Target, a VapC family toxin from a type II toxin-antitoxin system: MIGVDTNILVRLIVQDEPSQFKKALRLIQEVEVGKEQLFINDVVLAELSWVLSATYEYSKEEIAGVLERMVSNPSIVLRNPDLVVLAIRSFRSSSADFSDCLLNSLNQAQGCETTYTFDKKASKLPGMKLA

Starting design, a 79-residue minibinder: NRRRRRRLRKIRDYIPEFLDGGSSSLINAIKEIAVFLQALIKAKKKEEENGKEVDEEEIKEIVSKKMDDFRKKVDEVSQ

Modelled complex:
């Protein structure tokens, strides 16, 4: 099982740096030839969503589409795929950022009665409250 | 945002036509994700340049070109 960080994914998806794109693509080919699984951490998913929004100015619908394709592909291993699906649904149906939707799903699964935030948009998610 | 949602739906619908049939692979997963985003970026740029919405035939052309570009890059790193 092979893990990747956010920058590897950004190079593969955005393709804004040709040299790093080629290196990242070769890594993916080597993982596949070696019959390894590709693992993407929850922290990486949250960071990826933020980079796509803040650095590349992609819309919520565009970011949700990327995340949905990642969770739906059996060749990509996630730690909490069911919680990521729930987070994507919340992301599409609210004004909150994906990171807040994911954190809320993870906290609810851990048994948190409430998650407090200073973020007005996040506080509107079920299970979150404005502090 | 209606224009953006229409573009996203059209691109989403055309990507499966260009994937290799039946089998899932890690390269195909990355291709699907990357082509989705790259085709959307190209369509947005083309609309800005032309001052009008790209039509269905233009979207098919953009998706096809992005699929071909990705395949060529895969071939390059394979050899």
């Amino acid at each position: 099982m092979i893990g990747v960080d956010t920058n590897i994914l950004v190079r593969l998806i955005v393709q804004d740096e040709p040299s790093q794109f080629k290196k990242a693509l070769r890594l993916i080919q080597e993982v596949e030839v070696g019959k390894e699984q590709l693992f993407i951490n929850d922290v990486v998913l949250a960071e990826l969503s933020w980079v796509l929004s803040a650095t590349y100015e992609y819309s919520k619908e565009e970011i949700a589409g990327v995340l949905e394709r990642m969770v739906s592909n059996p060749s990509i291993v996630l730690r909490n795929p069911d919680l990521v699906v729930l987070a994507i649904r919340s992301f599409r149906s609210s004004s909150a950022d994906f990171s807040d939707c994911l954190l809320n799903s993870l906290n609810q699964a851990q048994g948190c009665e409430t998650t407090y935030t200073f973020d007005k948009k996040a506080s509107k998610l079920p299970g979150m409250k404005l502090a | 945002n209606r224009r953006r949602r229409r573009r996203l739906r059209k691109i989403r619908d055309y990507i499966p036509e260009f994937l290799d049939g039946g089998s899932s692979s890690l390269i195909n997963a990355i291709k699907e994700i990357a082509v989705f985003l790259q085709a959307l970026i190209k369509a947005k740029k083309k609309e800005e340049e032309n001052g009008k919405e790209v039509d269905e035939e233009e979207i098919k052309e953009i998706v096809s070109k992005k699929m071909d570009d990705f395949r060529k890059k895969v071939d390059e790193v394979s050899q």

The site combined a nonpolar patch, including target Ile13, Phe21, Leu25, Ile28 and Val66, with charged residues such as Lys22, Glu32, Glu61 and Arg69. The binder's second helix made most of the contacts. Its first helix lay near target Glu61 and Arg69, and its third ran along target Phe21 to Gln29. All structures were computer models, and effects on binding were predicted from them, not measured.

## Mutant 1: Ile27Thr

Ile27Thr, early in binder helix 2, ranked higher than the starting design. Isoleucine had rested against target Ile28 and Gln29. Threonine gave up that packing, kept a backbone hydrogen bond to target Glu32 and added another hydrogen bond to it. A hydroxyl probably suited this acidic neighbour, and the mutant became the running best.

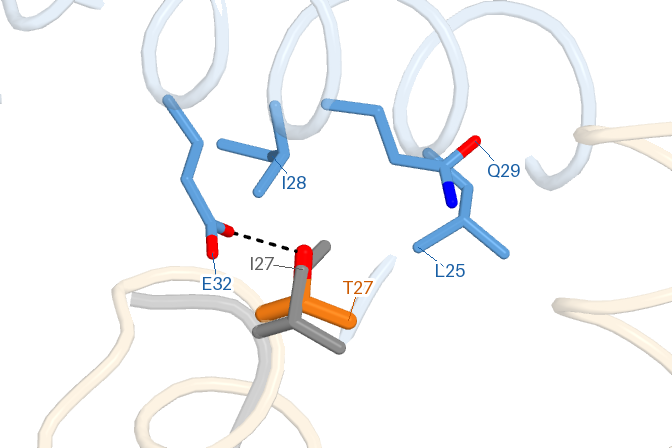
Ile27Thr, with the old side chain gray, the new one orange, and target Leu25, Ile28, Gln29 and Glu32 blue. In every panel, a dashed line is a polar contact in that particular model; the description keeps to bonds found in a majority of the models.

## Mutant 2: Leu26Met, Phe36Val, Phe70Glu

Together, Leu26Met, Phe36Val and Phe70Glu ranked far lower than the running best. No reliable binding arrangement emerged. Binder Leu26 had nestled among target Ile28, Val31 and Leu38, Phe36 had covered target Gly65 and Arg69, and Phe70 had met target Phe21. With all these packing sites altered at once, no single mutation could be blamed.

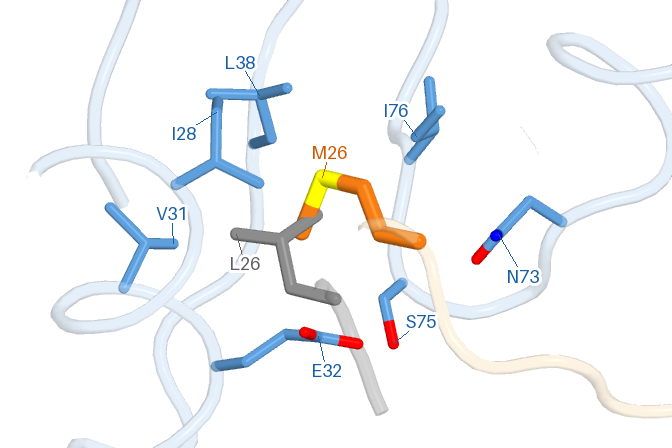
Leu26Met among target Ile28, Val31, Glu32, Leu38 and Ser75.

## Mutant 3: Ser25Met, Gln38Arg, Ile41Leu

The mutant carrying Ser25Met, Gln38Arg and Ile41Leu was predicted to bind far more weakly. Its placement on the target was uncertain. Previously, the loop residue Ser25 had only grazed the surface, Gln38 had hydrogen-bonded to the backbone of target Ile13, and Ile41 had leaned on target Tyr58. The three effects could not be separated.

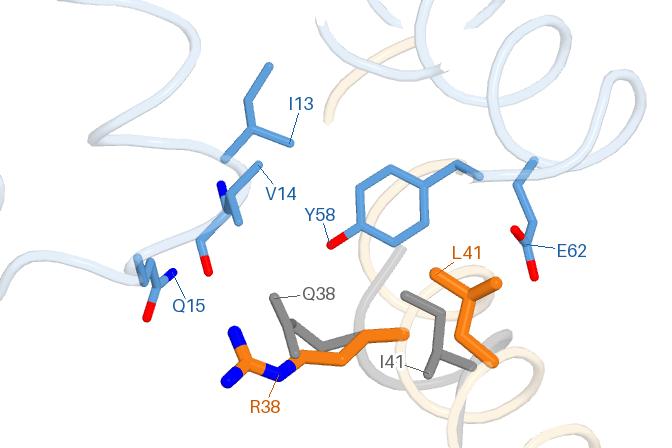
Gln38Arg and Ile41Leu, laid onto the earlier design's pose, near target Ile13, Val14 and Tyr58.

## Mutant 4: Glu76Lys

Glu76Lys, a charge reversal in helix 3, ranked far lower. Glutamate had formed a salt bridge with target Lys22, whereas lysine found no lasting partner. Replacing an attraction with like charges was a plausible cause, although salt bridges to target Glu61 and Glu62 also disappeared elsewhere.

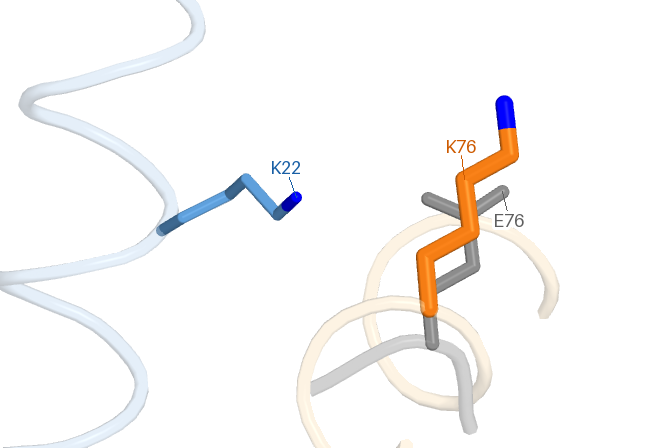
Glu76Lys beside target Lys22.

## Mutant 5: Phe70Leu

With Phe70Leu in helix 3, the binder was predicted to bind far more weakly. Both side chains touched target Phe21, so the local contacts did not explain the drop. An aromatic ring may have fitted that neighbour better. Farther away, binder Ile30 lost contact with target Ile28.

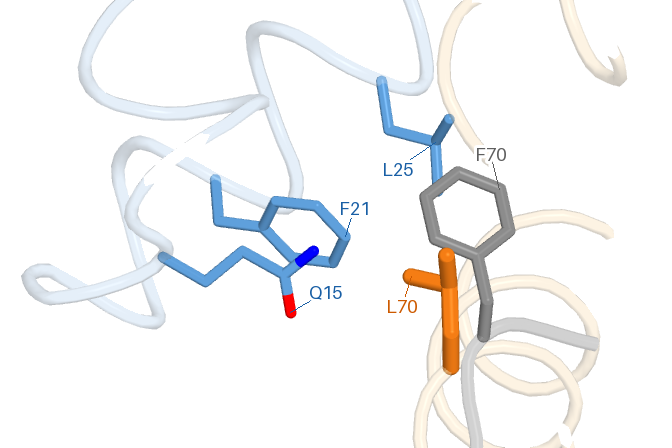
Phe70Leu with target Gln15, Phe21 and Leu25.

## Mutant 6: Ile41Arg

Ile41Arg, in helix 2, ranked about level with the running best and was not kept. Arginine preserved the packing against target Tyr58, presumably through its long aliphatic stem, and added a hydrogen bond to the backbone of target Tyr56. The extra bond brought no net gain.

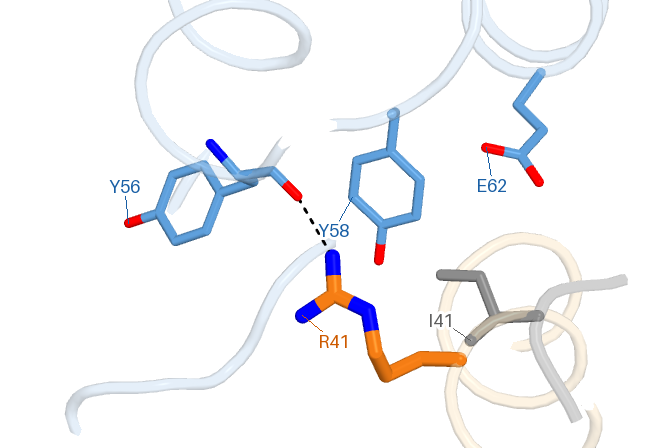
Ile41Arg near target Tyr56, Tyr58 and Glu62.

## Mutant 7: Ala29Lys

Ala29Lys ranked far lower. Alanine, in helix 2, had sat against target Asn73, and the lysine mutant could not be placed with confidence. A long, positive side chain may have been crowded there or repelled by target Arg69.

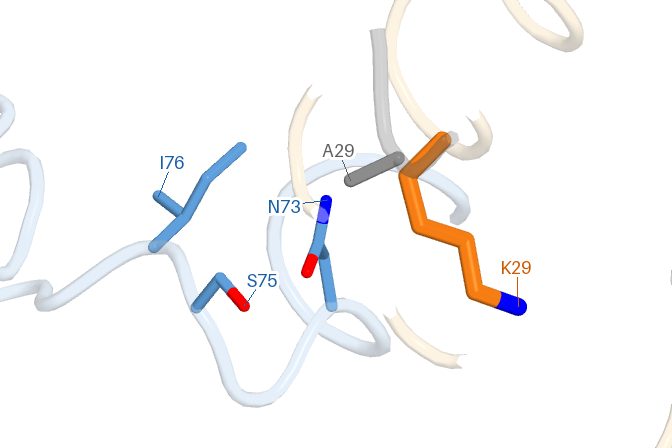
Ala29Lys with target Asn73, Ser75 and Ile76.

## Mutant 8: Pro16Trp

Pro16Trp, in helix 1, left predicted binding essentially unchanged and was not carried forward. Proline had scarcely reached target Arg69, while tryptophan lay against both that residue and target Glu68. Covering more of this polar edge apparently offered little.

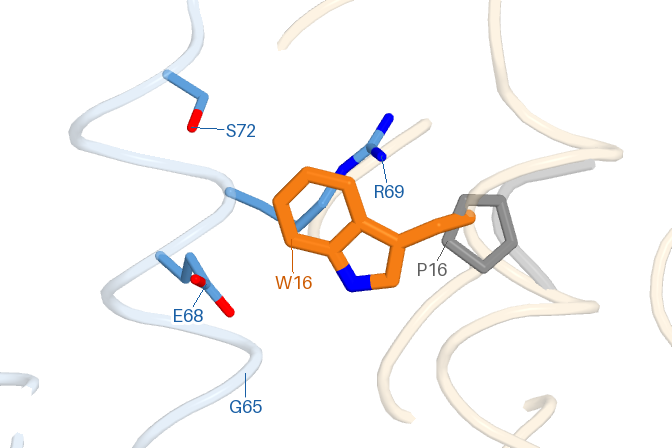
Pro16Trp beside target Gly65, Glu68, Arg69 and Ser72.

## Mutant 9: Gln38Met

The Gln38Met mutant was predicted to bind far more weakly. Methionine touched target Val14 and Gln15 from helix 2, but lost glutamine's hydrogen bond to the backbone of target Ile13. Nonpolar contact from a side chain of similar length seemed a poor substitute for the amide.

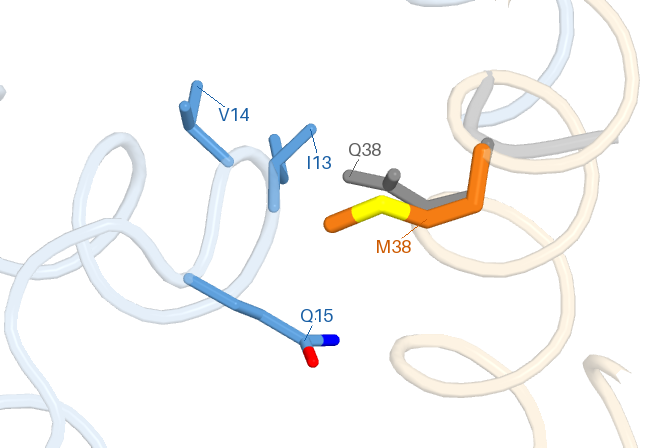
Gln38Met next to target Ile13, Val14 and Gln15.

## Mutant 10: Ser25Asn, Leu26Glu, Phe36His

Combining Ser25Asn, Leu26Glu and Phe36His gave a design that ranked far lower. It yielded no dependable model of the complex. Glutamate would be costly to bury in leucine's place among target Ile28, Val31 and Leu38, but the loop mutation or the more polar ring near target Arg69 could also have contributed.

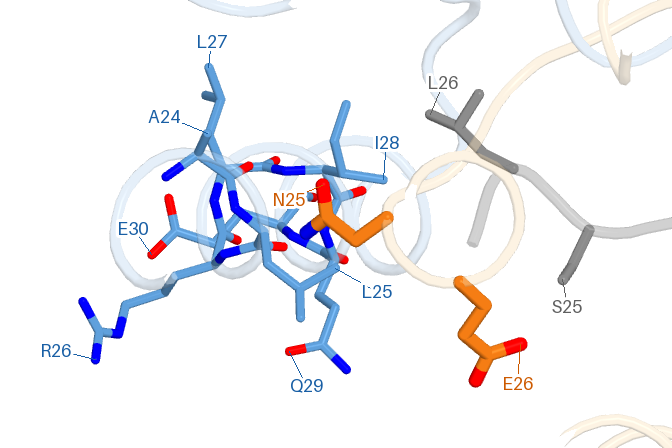
Leu26Glu and Ser25Asn, laid onto the earlier design's pose, with target Ala24 through Glu30.

## Mutant 11: Arg12Lys, Ala29Glu, Val74Tyr

Arg12Lys, Ala29Glu and Val74Tyr jointly ranked lower. Binder Lys12 retained the salt bridge to target Glu61, Glu29 gained one to target Arg69, and Tyr74 added contact with target Gln29. However, binder Ile30 and Ile33 lost their packing against target Ile28 and Met70, respectively, which may have outweighed the gains.

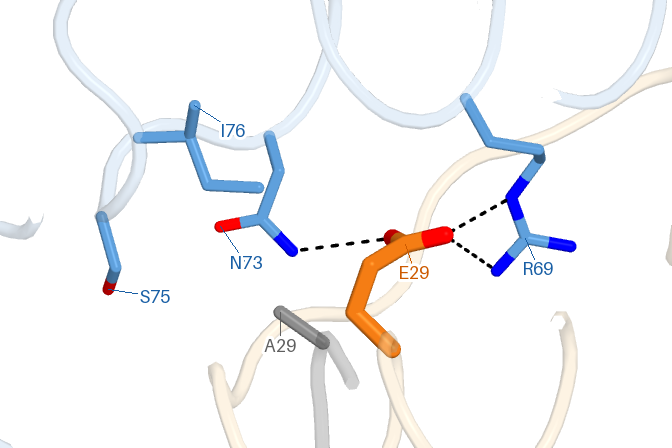
Ala29Glu near target Arg69, Asn73, Ser75 and Ile76.

## Mutant 12: Lys73Thr

The Lys73Thr mutant was predicted to bind more tightly, and this mutation joined Ile27Thr in the running best. Threonine gave up lysine's hydrogen bond to target Gln15, stayed against target Phe21 and reached target Leu25, as binder Phe70 now also did. The shorter, uncharged residue probably helped helix 3 settle onto this nonpolar patch.

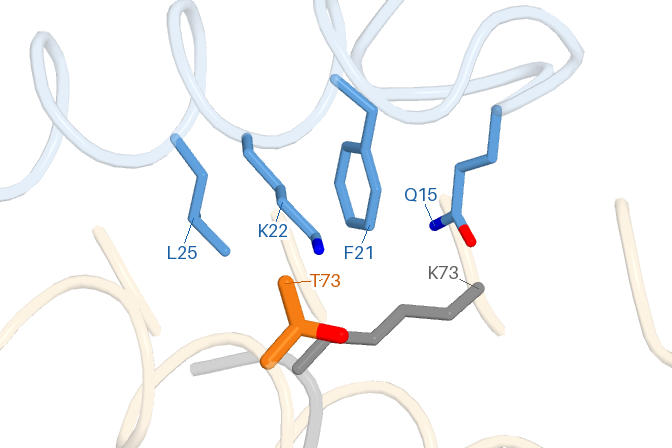
Lys73Thr with target Gln15, Phe21, Lys22 and Leu25.

## Mutant 13: Gln38Leu

Gln38Leu ranked far lower than the new running best. Glutamine had hydrogen-bonded to the backbone of target Ile13 and Val14, while leucine made no persistent contact. Like the methionine result, this suggested that the position depended on those hydrogen bonds.

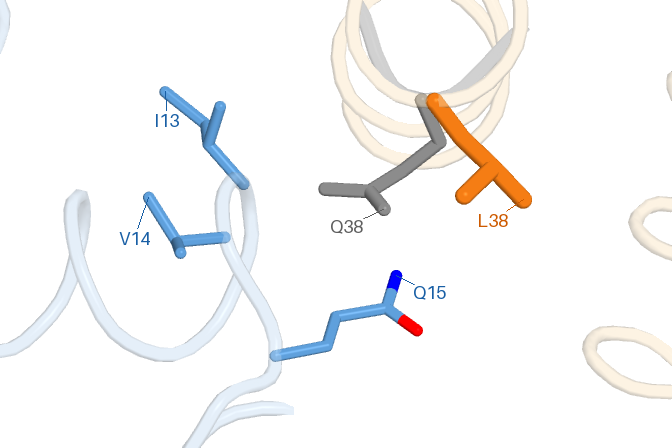
Gln38Leu beside target Ile13, Val14 and Gln15.

## Mutant 14: Asp55Thr

Asp55Thr made no appreciable difference to the ranking and was not retained. The position lay in a binder loop, where neither residue steadily engaged the target.

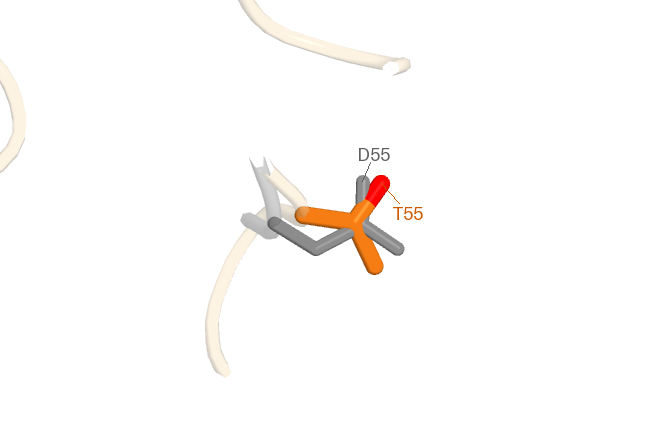
Asp55Thr, with no target residue close enough to draw.

## Mutant 15: Leu26Met

Leu26Met, this time alone, ranked lower. Methionine still met target Ile28, Val31 and Leu38 and gained a backbone hydrogen bond to target Glu32, but lost contact with target Ser75. Branched leucine probably filled the pocket better than a flexible, unbranched chain.

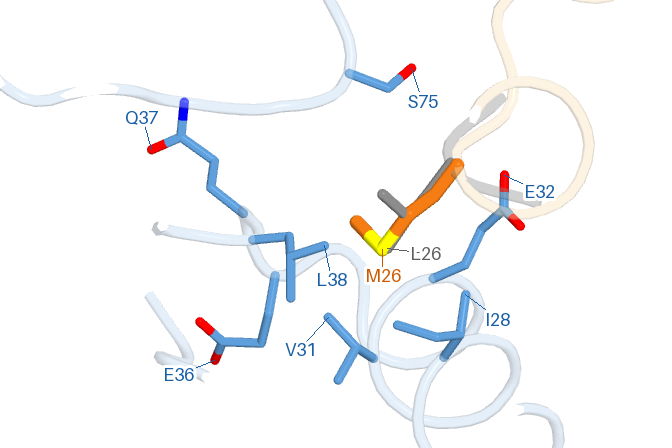
Leu26Met surrounded by target Ile28, Val31, Glu32, Leu38 and Ser75.

## Mutant 16: Ser24Gly, Leu40Met, Val74Ala

With Ser24Gly, Leu40Met and Val74Ala, the binder was predicted to bind more tightly, and all three were kept. Gly24 preserved the loop's backbone hydrogen bond to target Ser75. Met40 extended leucine's contact with target Glu62 to Glu61 as well. Ala74 exchanged valine's packing against target Leu25 for a backbone hydrogen bond to target Gln29. None was tested alone, so the credit belonged to the set.

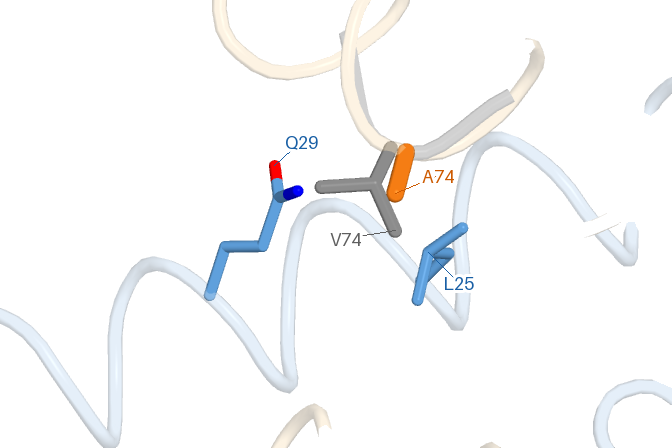
Val74Ala near target Leu25 and Gln29.

## The overall best

The best design carried Ser24Gly, Ile27Thr, Leu40Met, Lys73Thr and Val74Ala. It ranked far higher than the start, and its interface was modelled with confidence.

Final sequence: NRRRRRRLRKIRDYIPEFLDGGSGSLTNAIKEIAVFLQAMIKAKKKEEENGKEVDEEEIKEIVSKKMDDFRKTADEVSQ

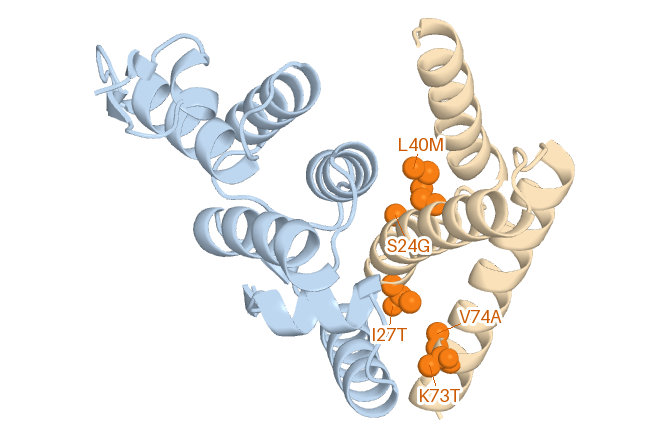
The final complex, with the target pale blue, the binder pale orange and side chains that differ from the start as orange spheres.

## What the predictions favored

The predictions favored a largely nonpolar face on binder helix 2, with leucine at 26 in the pocket formed by target Ile28, Val31 and Leu38. Binder Ile30, Ile33, Phe36 and Leu37 continued that face, although none was mutated alone. Polar anchors accompanied it: threonine at 27 for target Glu32, and glutamine at 38 for the backbone of target Ile13 and Val14. On helix 3, they favored aromatic Phe70 and compact Thr73 over target Phe21 and Leu25, with acidic Glu76 opposite target Lys22. Binder Gly24, Met40 and Ala74 were favored as a group.

The binder changes to avoid were lysine at 29 or 76, nonpolar replacements at 38, leucine at 70 and methionine at 26. Larger side chains at 16 and 41 added contacts without improving predicted binding.